Designing a minibinder against the Yra1 RRM domain

The target is the RRM domain of the RNA annealing protein Yra1 from Saccharomyces cerevisiae.

Target sequence: VKVNVEGLPRDIKQDAVREFFASQVGGVQRVLLSYNERGQSTGMANITFKNGELARRAVERFNGSPIDGGRSRLRLNLIVD

Starting binder: MSRREREERRTLREFEEMLREAEEAGRDSPELREIVRRLREAPLSVEQKRQFVRLFRLVVAAMMAASGGSPRAAAREALKLLGKYLNRIKQ

The two are predicted to dock like this:
């Protein structure tokens, strides 16, 4: 089950994003960070969780979370196919 | 001084700031103090240091939002995660 994440620091790498969600939620199968044509992160990622309960938990815990001292917010949405 | 050099200096300052915050938060824990020591001594590139800073700040923010926890408790949890991350990239 996939979750779309927006608002990540644009200089964070996929490894660190994976570590964050693996430690805070668990059951991370895949992390795919979006990049622009210059190879720079767009601050968006798709996270594949083992099951829907973990994905829902991630959204509940982190959607709207203030980051960067409140200057930015994480946005998480379930991706339903 | 070039834009890249300015960015590297900023990253190095942010990394040192992170270490100070983490050290204060974990000063009463031998395990956390050891993680700080390892982070200071590890031969990390500027880019790797940037990633540690980003991960640390993200974890602190998440912990503050999730439970209304104290900044110190959040920093301790962030530091524990950095220890795990350091182990993973040491290969």
């Amino acid at each position: 089950v996939k979750v779309n994440v927006e608002g990540l620091p644009r200089d964070i790498k996929q490894d660190a994003v994976r570590e964050f969600f693996a430690s805070q939620v668990g059951g991370v199968q895949r992390v795919l960070l979006s990049y622009n044509e210059r190879g720079q992160s767009t601050g968006m990622a798709n996270i594949t969780f083992k099951n829907g309960e973990l994905a829902r938990r991630a959204v509940e815990r982190f959607n709207g979370s203030p980051i960067d001292g409140g200057r930015s917010r994480l946005r998480l949405n379930l991706i339903v196919d | 001084m070039s834009r890249r050099e300015r960015e590297e200096r900023r990253t190095l300052r942010e990394f040192e700031e992170m270490l100070r915050e983490a050290e204060e938060a974990g000063r009463d824990s031998p395990e956390l103090r050891e993680i700080v020591r390892r982070l200071r001594e590890a031969p990390l590139s500027v880019e790797q240091k940037r990633q540690f800073v980003r991960l640390f700040r993200l974890v602190v923010a998440a912990m503050m939002a999730a439970s209304g926890g104290s900044p110190r408790a959040a920093a301790r949890e962030a530091l524990k995660l950095l220890g795990k991350y350091l182990n993973r990239i040491k290969q």

Every structure and every effect on binding described here is predicted by computation, not measured.

What happens on changing leucine 55 to valine in the binder's third helix, where the leucine lies against target Glu19 and Phe20? Predicted affinity falls sharply, and the starting design stays. The variant cannot be placed reliably on the target, perhaps because valine is too short to cover Phe20 and less suited to a helix.

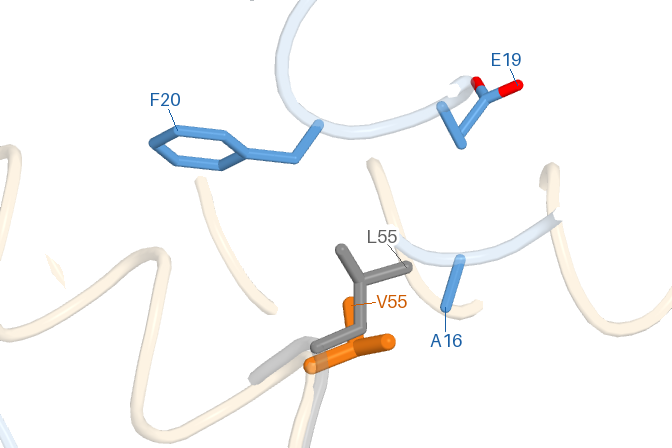
Leucine 55 to valine near target Ala16, Glu19 and Phe20, with the old side chain gray, the new one orange and target residues blue. Throughout, dashed lines are the polar contacts of just the one model drawn; the discussion ignores those that don't recur across predictions.

In the fourth helix, binder Leu81 touches target Glu19 and Ser23. How does leucine 81 to histidine fare? It underperforms in silico and is dropped. Histidine hydrogen-bonds to target Ser23 and Gln24 but leaves Glu19, so polar bonds may be a poor trade for nonpolar packing here.

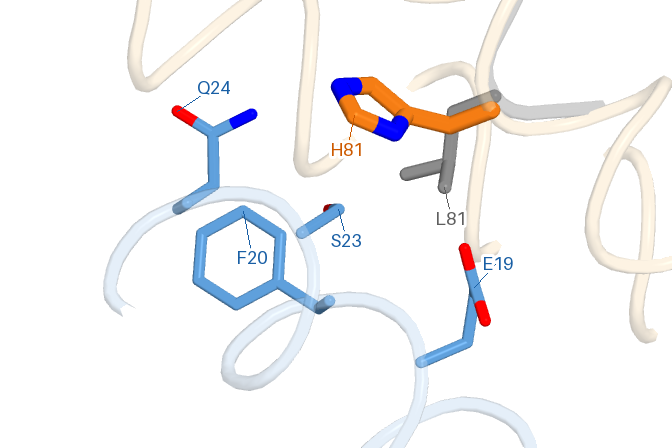
Leucine 81 to histidine, with target Glu19, Ser23 and Gln24.

On the third helix, binder Arg54 forms a salt bridge with target Asp11 and touches Pro9 and Ile12, while binder Leu58 meets target Phe20 and Leu74. What comes of arginine 54 to histidine together with leucine 58 to phenylalanine? The pair is inferior by the score, and neither edit is kept. His54 contacts only target Asp11, with a hydrogen bond replacing the bridge, while Phe58 adds target Leu8, Pro9 and Ile67. Either the lost charge or the added bulk could be responsible.

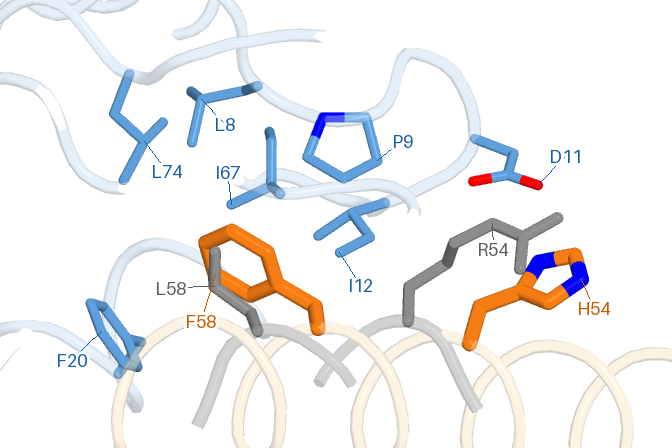
Arginine 54 to histidine and leucine 58 to phenylalanine, with target Pro9, Asp11, Phe20 and Leu74.

Nearby, binder Gln51 hydrogen-bonds to the backbone of target Asp11 and Lys13 and rests against Ile12. What does glutamine 51 to isoleucine do? The variant is far inferior by the score and is discarded. No dependable binding arrangement emerges, probably because a hydrocarbon side chain cannot supply the hydrogen bonds that position the helix on this loop.

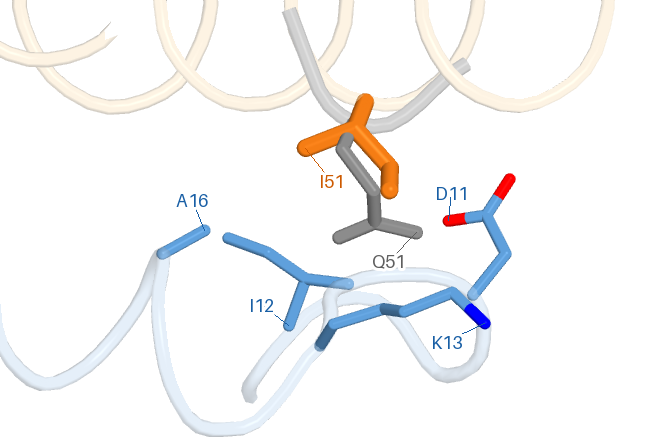
Glutamine 51 to isoleucine, with target Asp11, Ile12 and Lys13.

Binder Arg50 also forms a salt bridge with target Asp11. What follows from arginine 50 to asparagine? Predicted affinity is about unchanged, and arginine stays. Asparagine hydrogen-bonds to both the side chain and backbone of Asp11, which may compensate for the bridge.

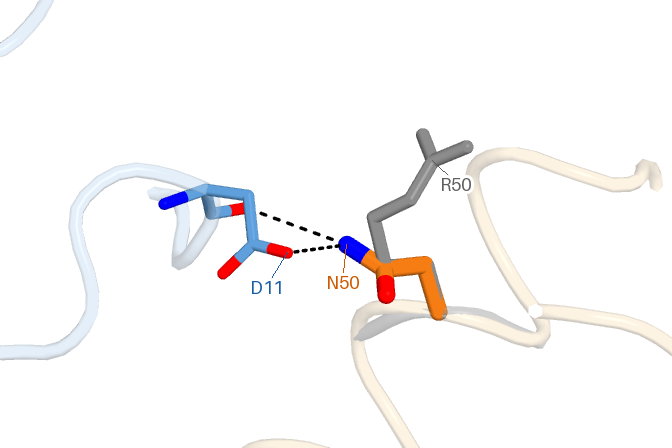
Arginine 50 to asparagine, with target Asp11.

How about leucine 81 to alanine, at the contact with target Glu19 and Ser23? Predicted affinity falls, so leucine remains. The binder shifts, and Ala81 offers only a backbone hydrogen bond to target Gln24. A methyl group seems too small to support the helix here.

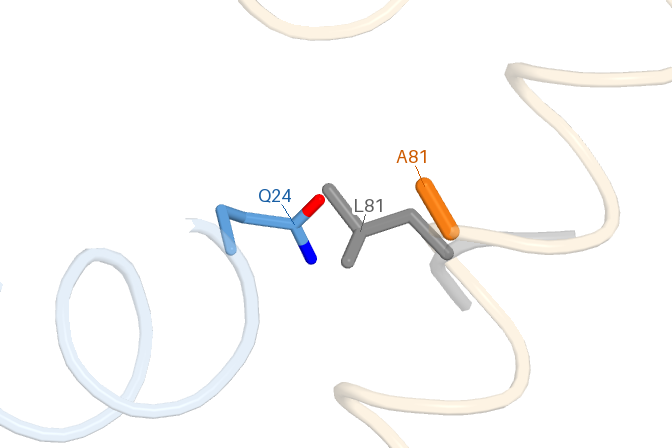
Leucine 81 to alanine near target Gln24, with the old binder laid onto the new pose.

Late in the third helix, binder Ala65 touches target Ser65. What is the effect of alanine 65 to tyrosine? Predicted affinity rises sharply, making this the best design so far. The ring lies along the target from Asn63 to Pro66, and the tyrosine hydrogen-bonds to the Asn63 backbone. Binder Ala66 also gains contact with target Arg61 and Phe62. A flat ring likely suits this stretch because target Gly64 leaves the backbone accessible.

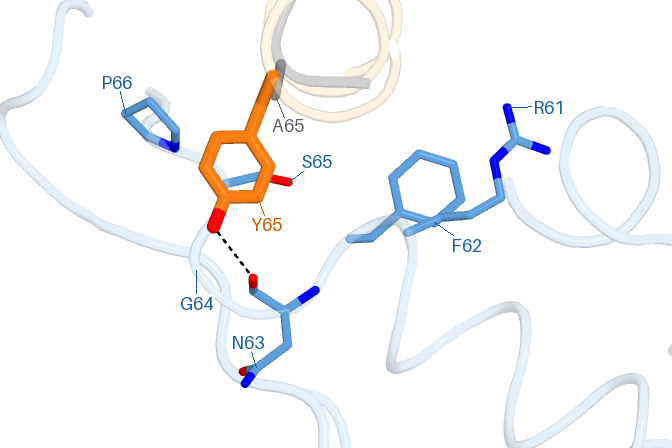
Alanine 65 to tyrosine, with target Arg61 through Pro66.

On the same helix, binder Met63 only grazes target Gln24. How does methionine 63 to valine compare? It outperforms the best design so far in silico and is carried forward. Valine is similarly peripheral. Binder Glu47 regains a salt bridge to target Lys13 while binder Arg50 loses its bridge to target Asp11, so the contacts offer no clear explanation.

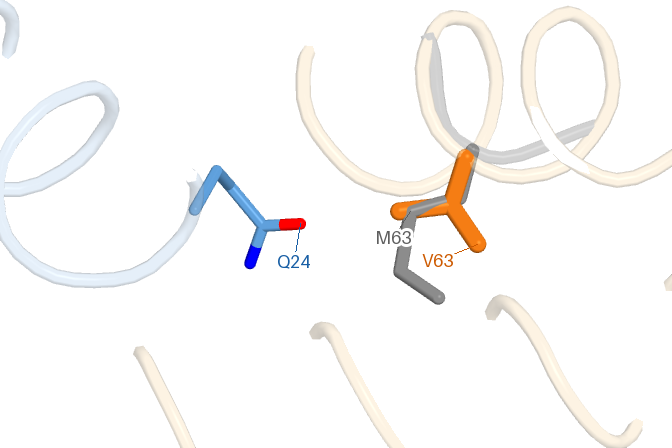
Methionine 63 to valine, with target Gln24.

Binder Tyr65 now covers target Gly64 to Pro66 and bonds to the Asn63 backbone. What happens with tyrosine 65 to serine? The variant underperforms badly in silico, and tyrosine is retained. Serine touches only target Ser65 and Pro66, suggesting that a hydroxyl is of little use without the ring's reach and surface.

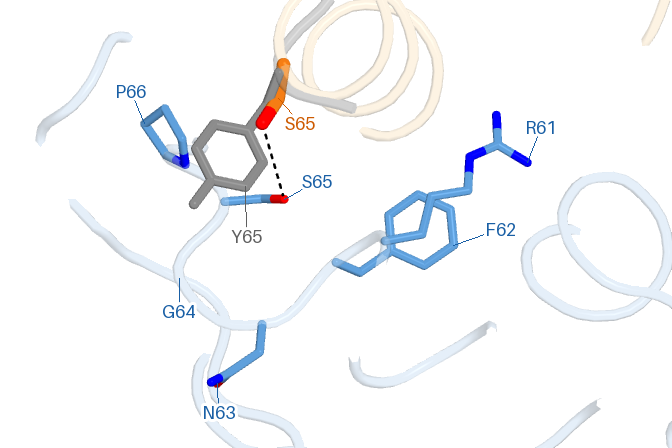
Tyrosine 65 to serine, with target Arg61 through Pro66.

Back at the contact with target Glu19 and Phe20, what does leucine 55 to tyrosine bring? Predicted affinity falls steeply, and the edit is dropped. Tyrosine meets target Ala16 and Phe20 and bonds to the latter's backbone, but binder Arg54 and Leu58 lose packing contacts. The ring may push its neighbours away, and together with the valine result this suggests a site sized for leucine.

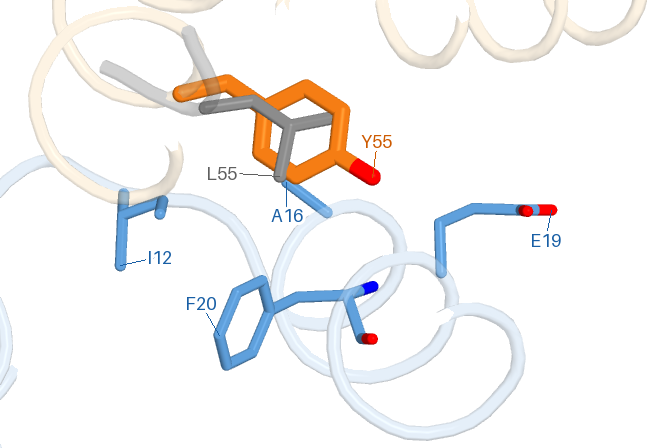
Leucine 55 to tyrosine, with target Ala16, Glu19 and Phe20.

Binder Leu58 rests on target Phe20. How does leucine 58 to methionine turn out? It is inferior by the score, so leucine stays. Methionine also reaches target Pro9, Ile12 and Ile67, while binder Ala61 loses target Ile67. The wider reach may not repay the cost of ordering a flexible side chain.

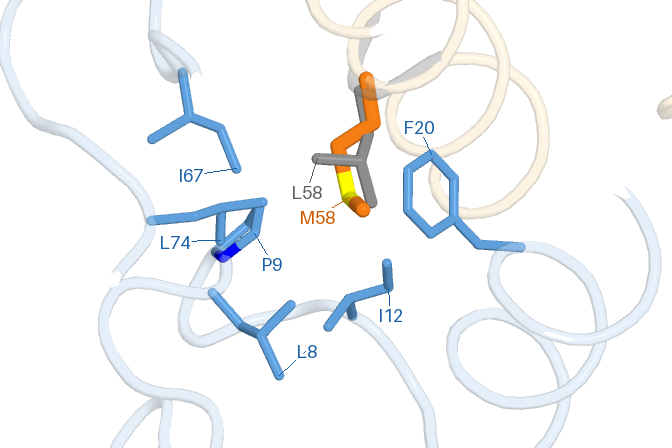
Leucine 58 to methionine, with target Pro9, Ile12, Phe20 and Ile67.

With binder Leu81 still against target Glu19 and Ser23, what results from leucine 81 to arginine? Predicted affinity falls, and the variant is set aside. Arginine touches only Ser23 and forms no salt bridge with Glu19. As with histidine, a polar group seems poorly suited here.

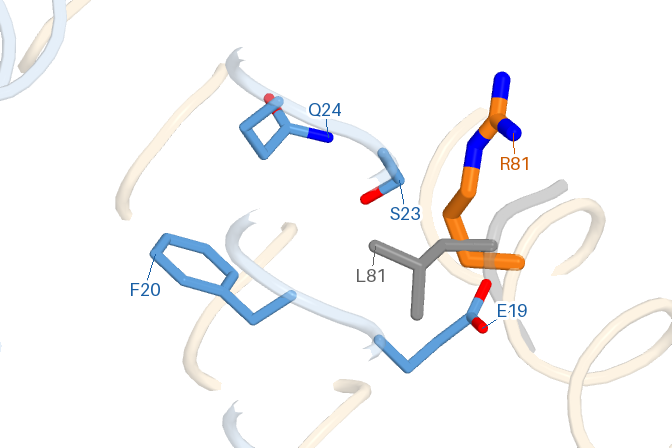
Leucine 81 to arginine, with target Glu19 and Ser23.

In the third helix, binder Ala62 sits against target Phe20 and Phe62, while binder Ser67 has no lasting contact. What of alanine 62 to glycine combined with serine 67 to arginine? The pair is superior by the score, and both edits are kept. Gly62 just brushes target Phe62 and Ser65, and Arg67 skims target Gln24. Binder Tyr65 now reaches target Arg61 and Phe62, possibly because glycine makes room, but neither edit can be credited alone.

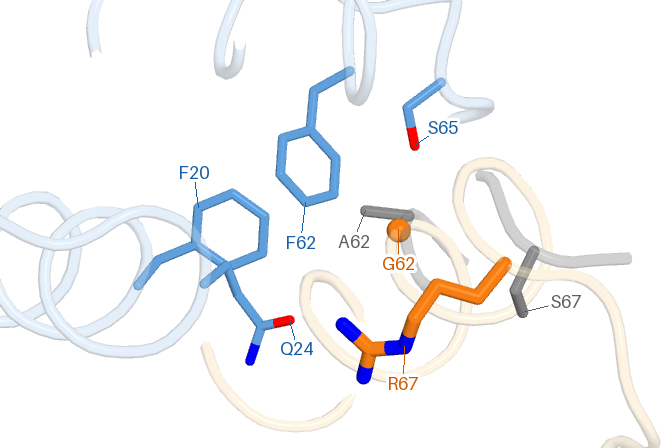
Alanine 62 to glycine and serine 67 to arginine, with target Phe20, Gln24, Phe62 and Ser65.

Binder Tyr65 thus spans target Arg61 to Pro66 and keeps its backbone bond. How does tyrosine 65 to arginine fare? It underperforms by a wide margin in silico and is discarded. The modelled complex is too uncertain to interpret, but a flexible, charged chain probably cannot stand in for the ring.

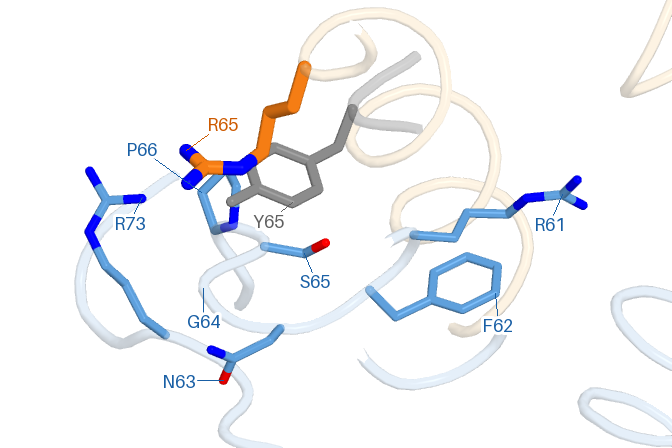
Tyrosine 65 to arginine, with target Arg61 through Pro66 and Arg73.

What happens with leucine 81 to valine, again opposite target Glu19 and Ser23? Predicted affinity rises, and valine joins the best design so far. It touches only Ser23, while binder Arg67 and Glu77 gain hydrogen bonds to target Gln24. Valine may let these neighbours approach while keeping nonpolar bulk that alanine lacks.

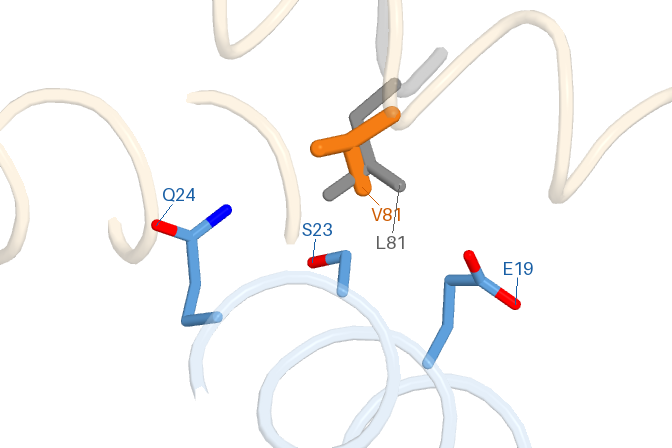
Leucine 81 to valine, with target Glu19, Ser23 and Gln24.

Binder Gly62 makes only glancing contact with target Phe62 and Ser65. What does glycine 62 to glutamine do? The variant is far inferior by the score, so glycine remains. Glutamine presses on target Phe62, and binder Tyr65 loses target Arg61, Phe62 and its bond to Asn63. The longer side chain likely crowds the tyrosine out.

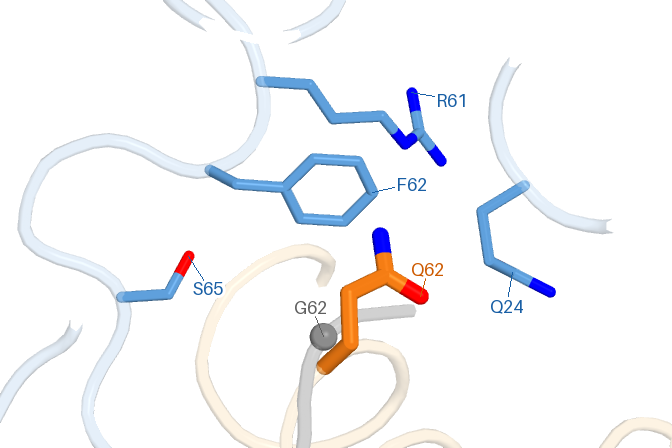
Glycine 62 to glutamine, with target Arg61, Phe62 and Ser65.

How does tyrosine 65 to histidine compare, where the tyrosine covers target Arg61 to Pro66? Predicted affinity holds roughly steady, and tyrosine stays. Histidine preserves the bond to the target's Asn63 backbone and much of the packing, which suggests that an aromatic ring able to hydrogen-bond is what matters.

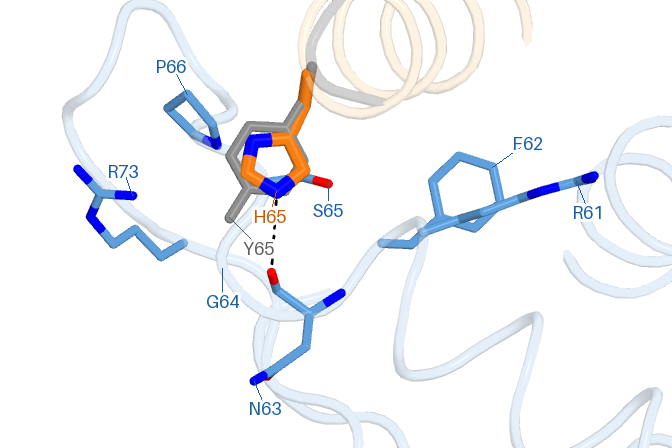
Tyrosine 65 to histidine, with target Arg61 through Pro66 and Arg73.

The best design overall carries Gly62, Val63, Tyr65, Arg67 and Val81, and it far outperforms the starting binder in silico, with a confidently predicted interface.

Final binder: MSRREREERRTLREFEEMLREAEEAGRDSPELREIVRRLREAPLSVEQKRQFVRLFRLVVAGVMYARGGSPRAAAREALKVLGKYLNRIKQ

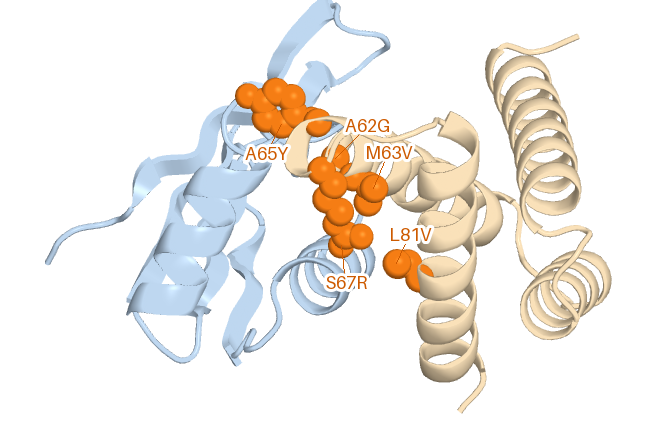
The final complex, with the target pale blue, the binder pale orange and side chains that differ from the start as orange spheres.

Against this target, the predictions favor an interface carried mainly by the binder's third helix. Gln51 bonds to the backbone of the target loop around Asp11, with Arg54 supplying a salt bridge and position 50 accepting arginine or asparagine. Leucines at binder positions 55 and 58 cover target Phe20, and tyrosine or histidine at binder position 65 lies along the target strand beyond Asn63. Binder position 62 is best kept tiny, with glycine favored in combination with Arg67, and valine is preferred at 63 for unclear reasons. On the fourth helix, a compact nonpolar valine suits position 81, while the unedited Tyr85 and Arg88 meet target Glu19.

The predictions disfavor removing the hydrogen bonds at binder position 51, shrinking or enlarging 55, and putting methionine at 58. They also weigh against a long side chain at 62, a nonaromatic one at 65, and a tiny or large polar one at 81.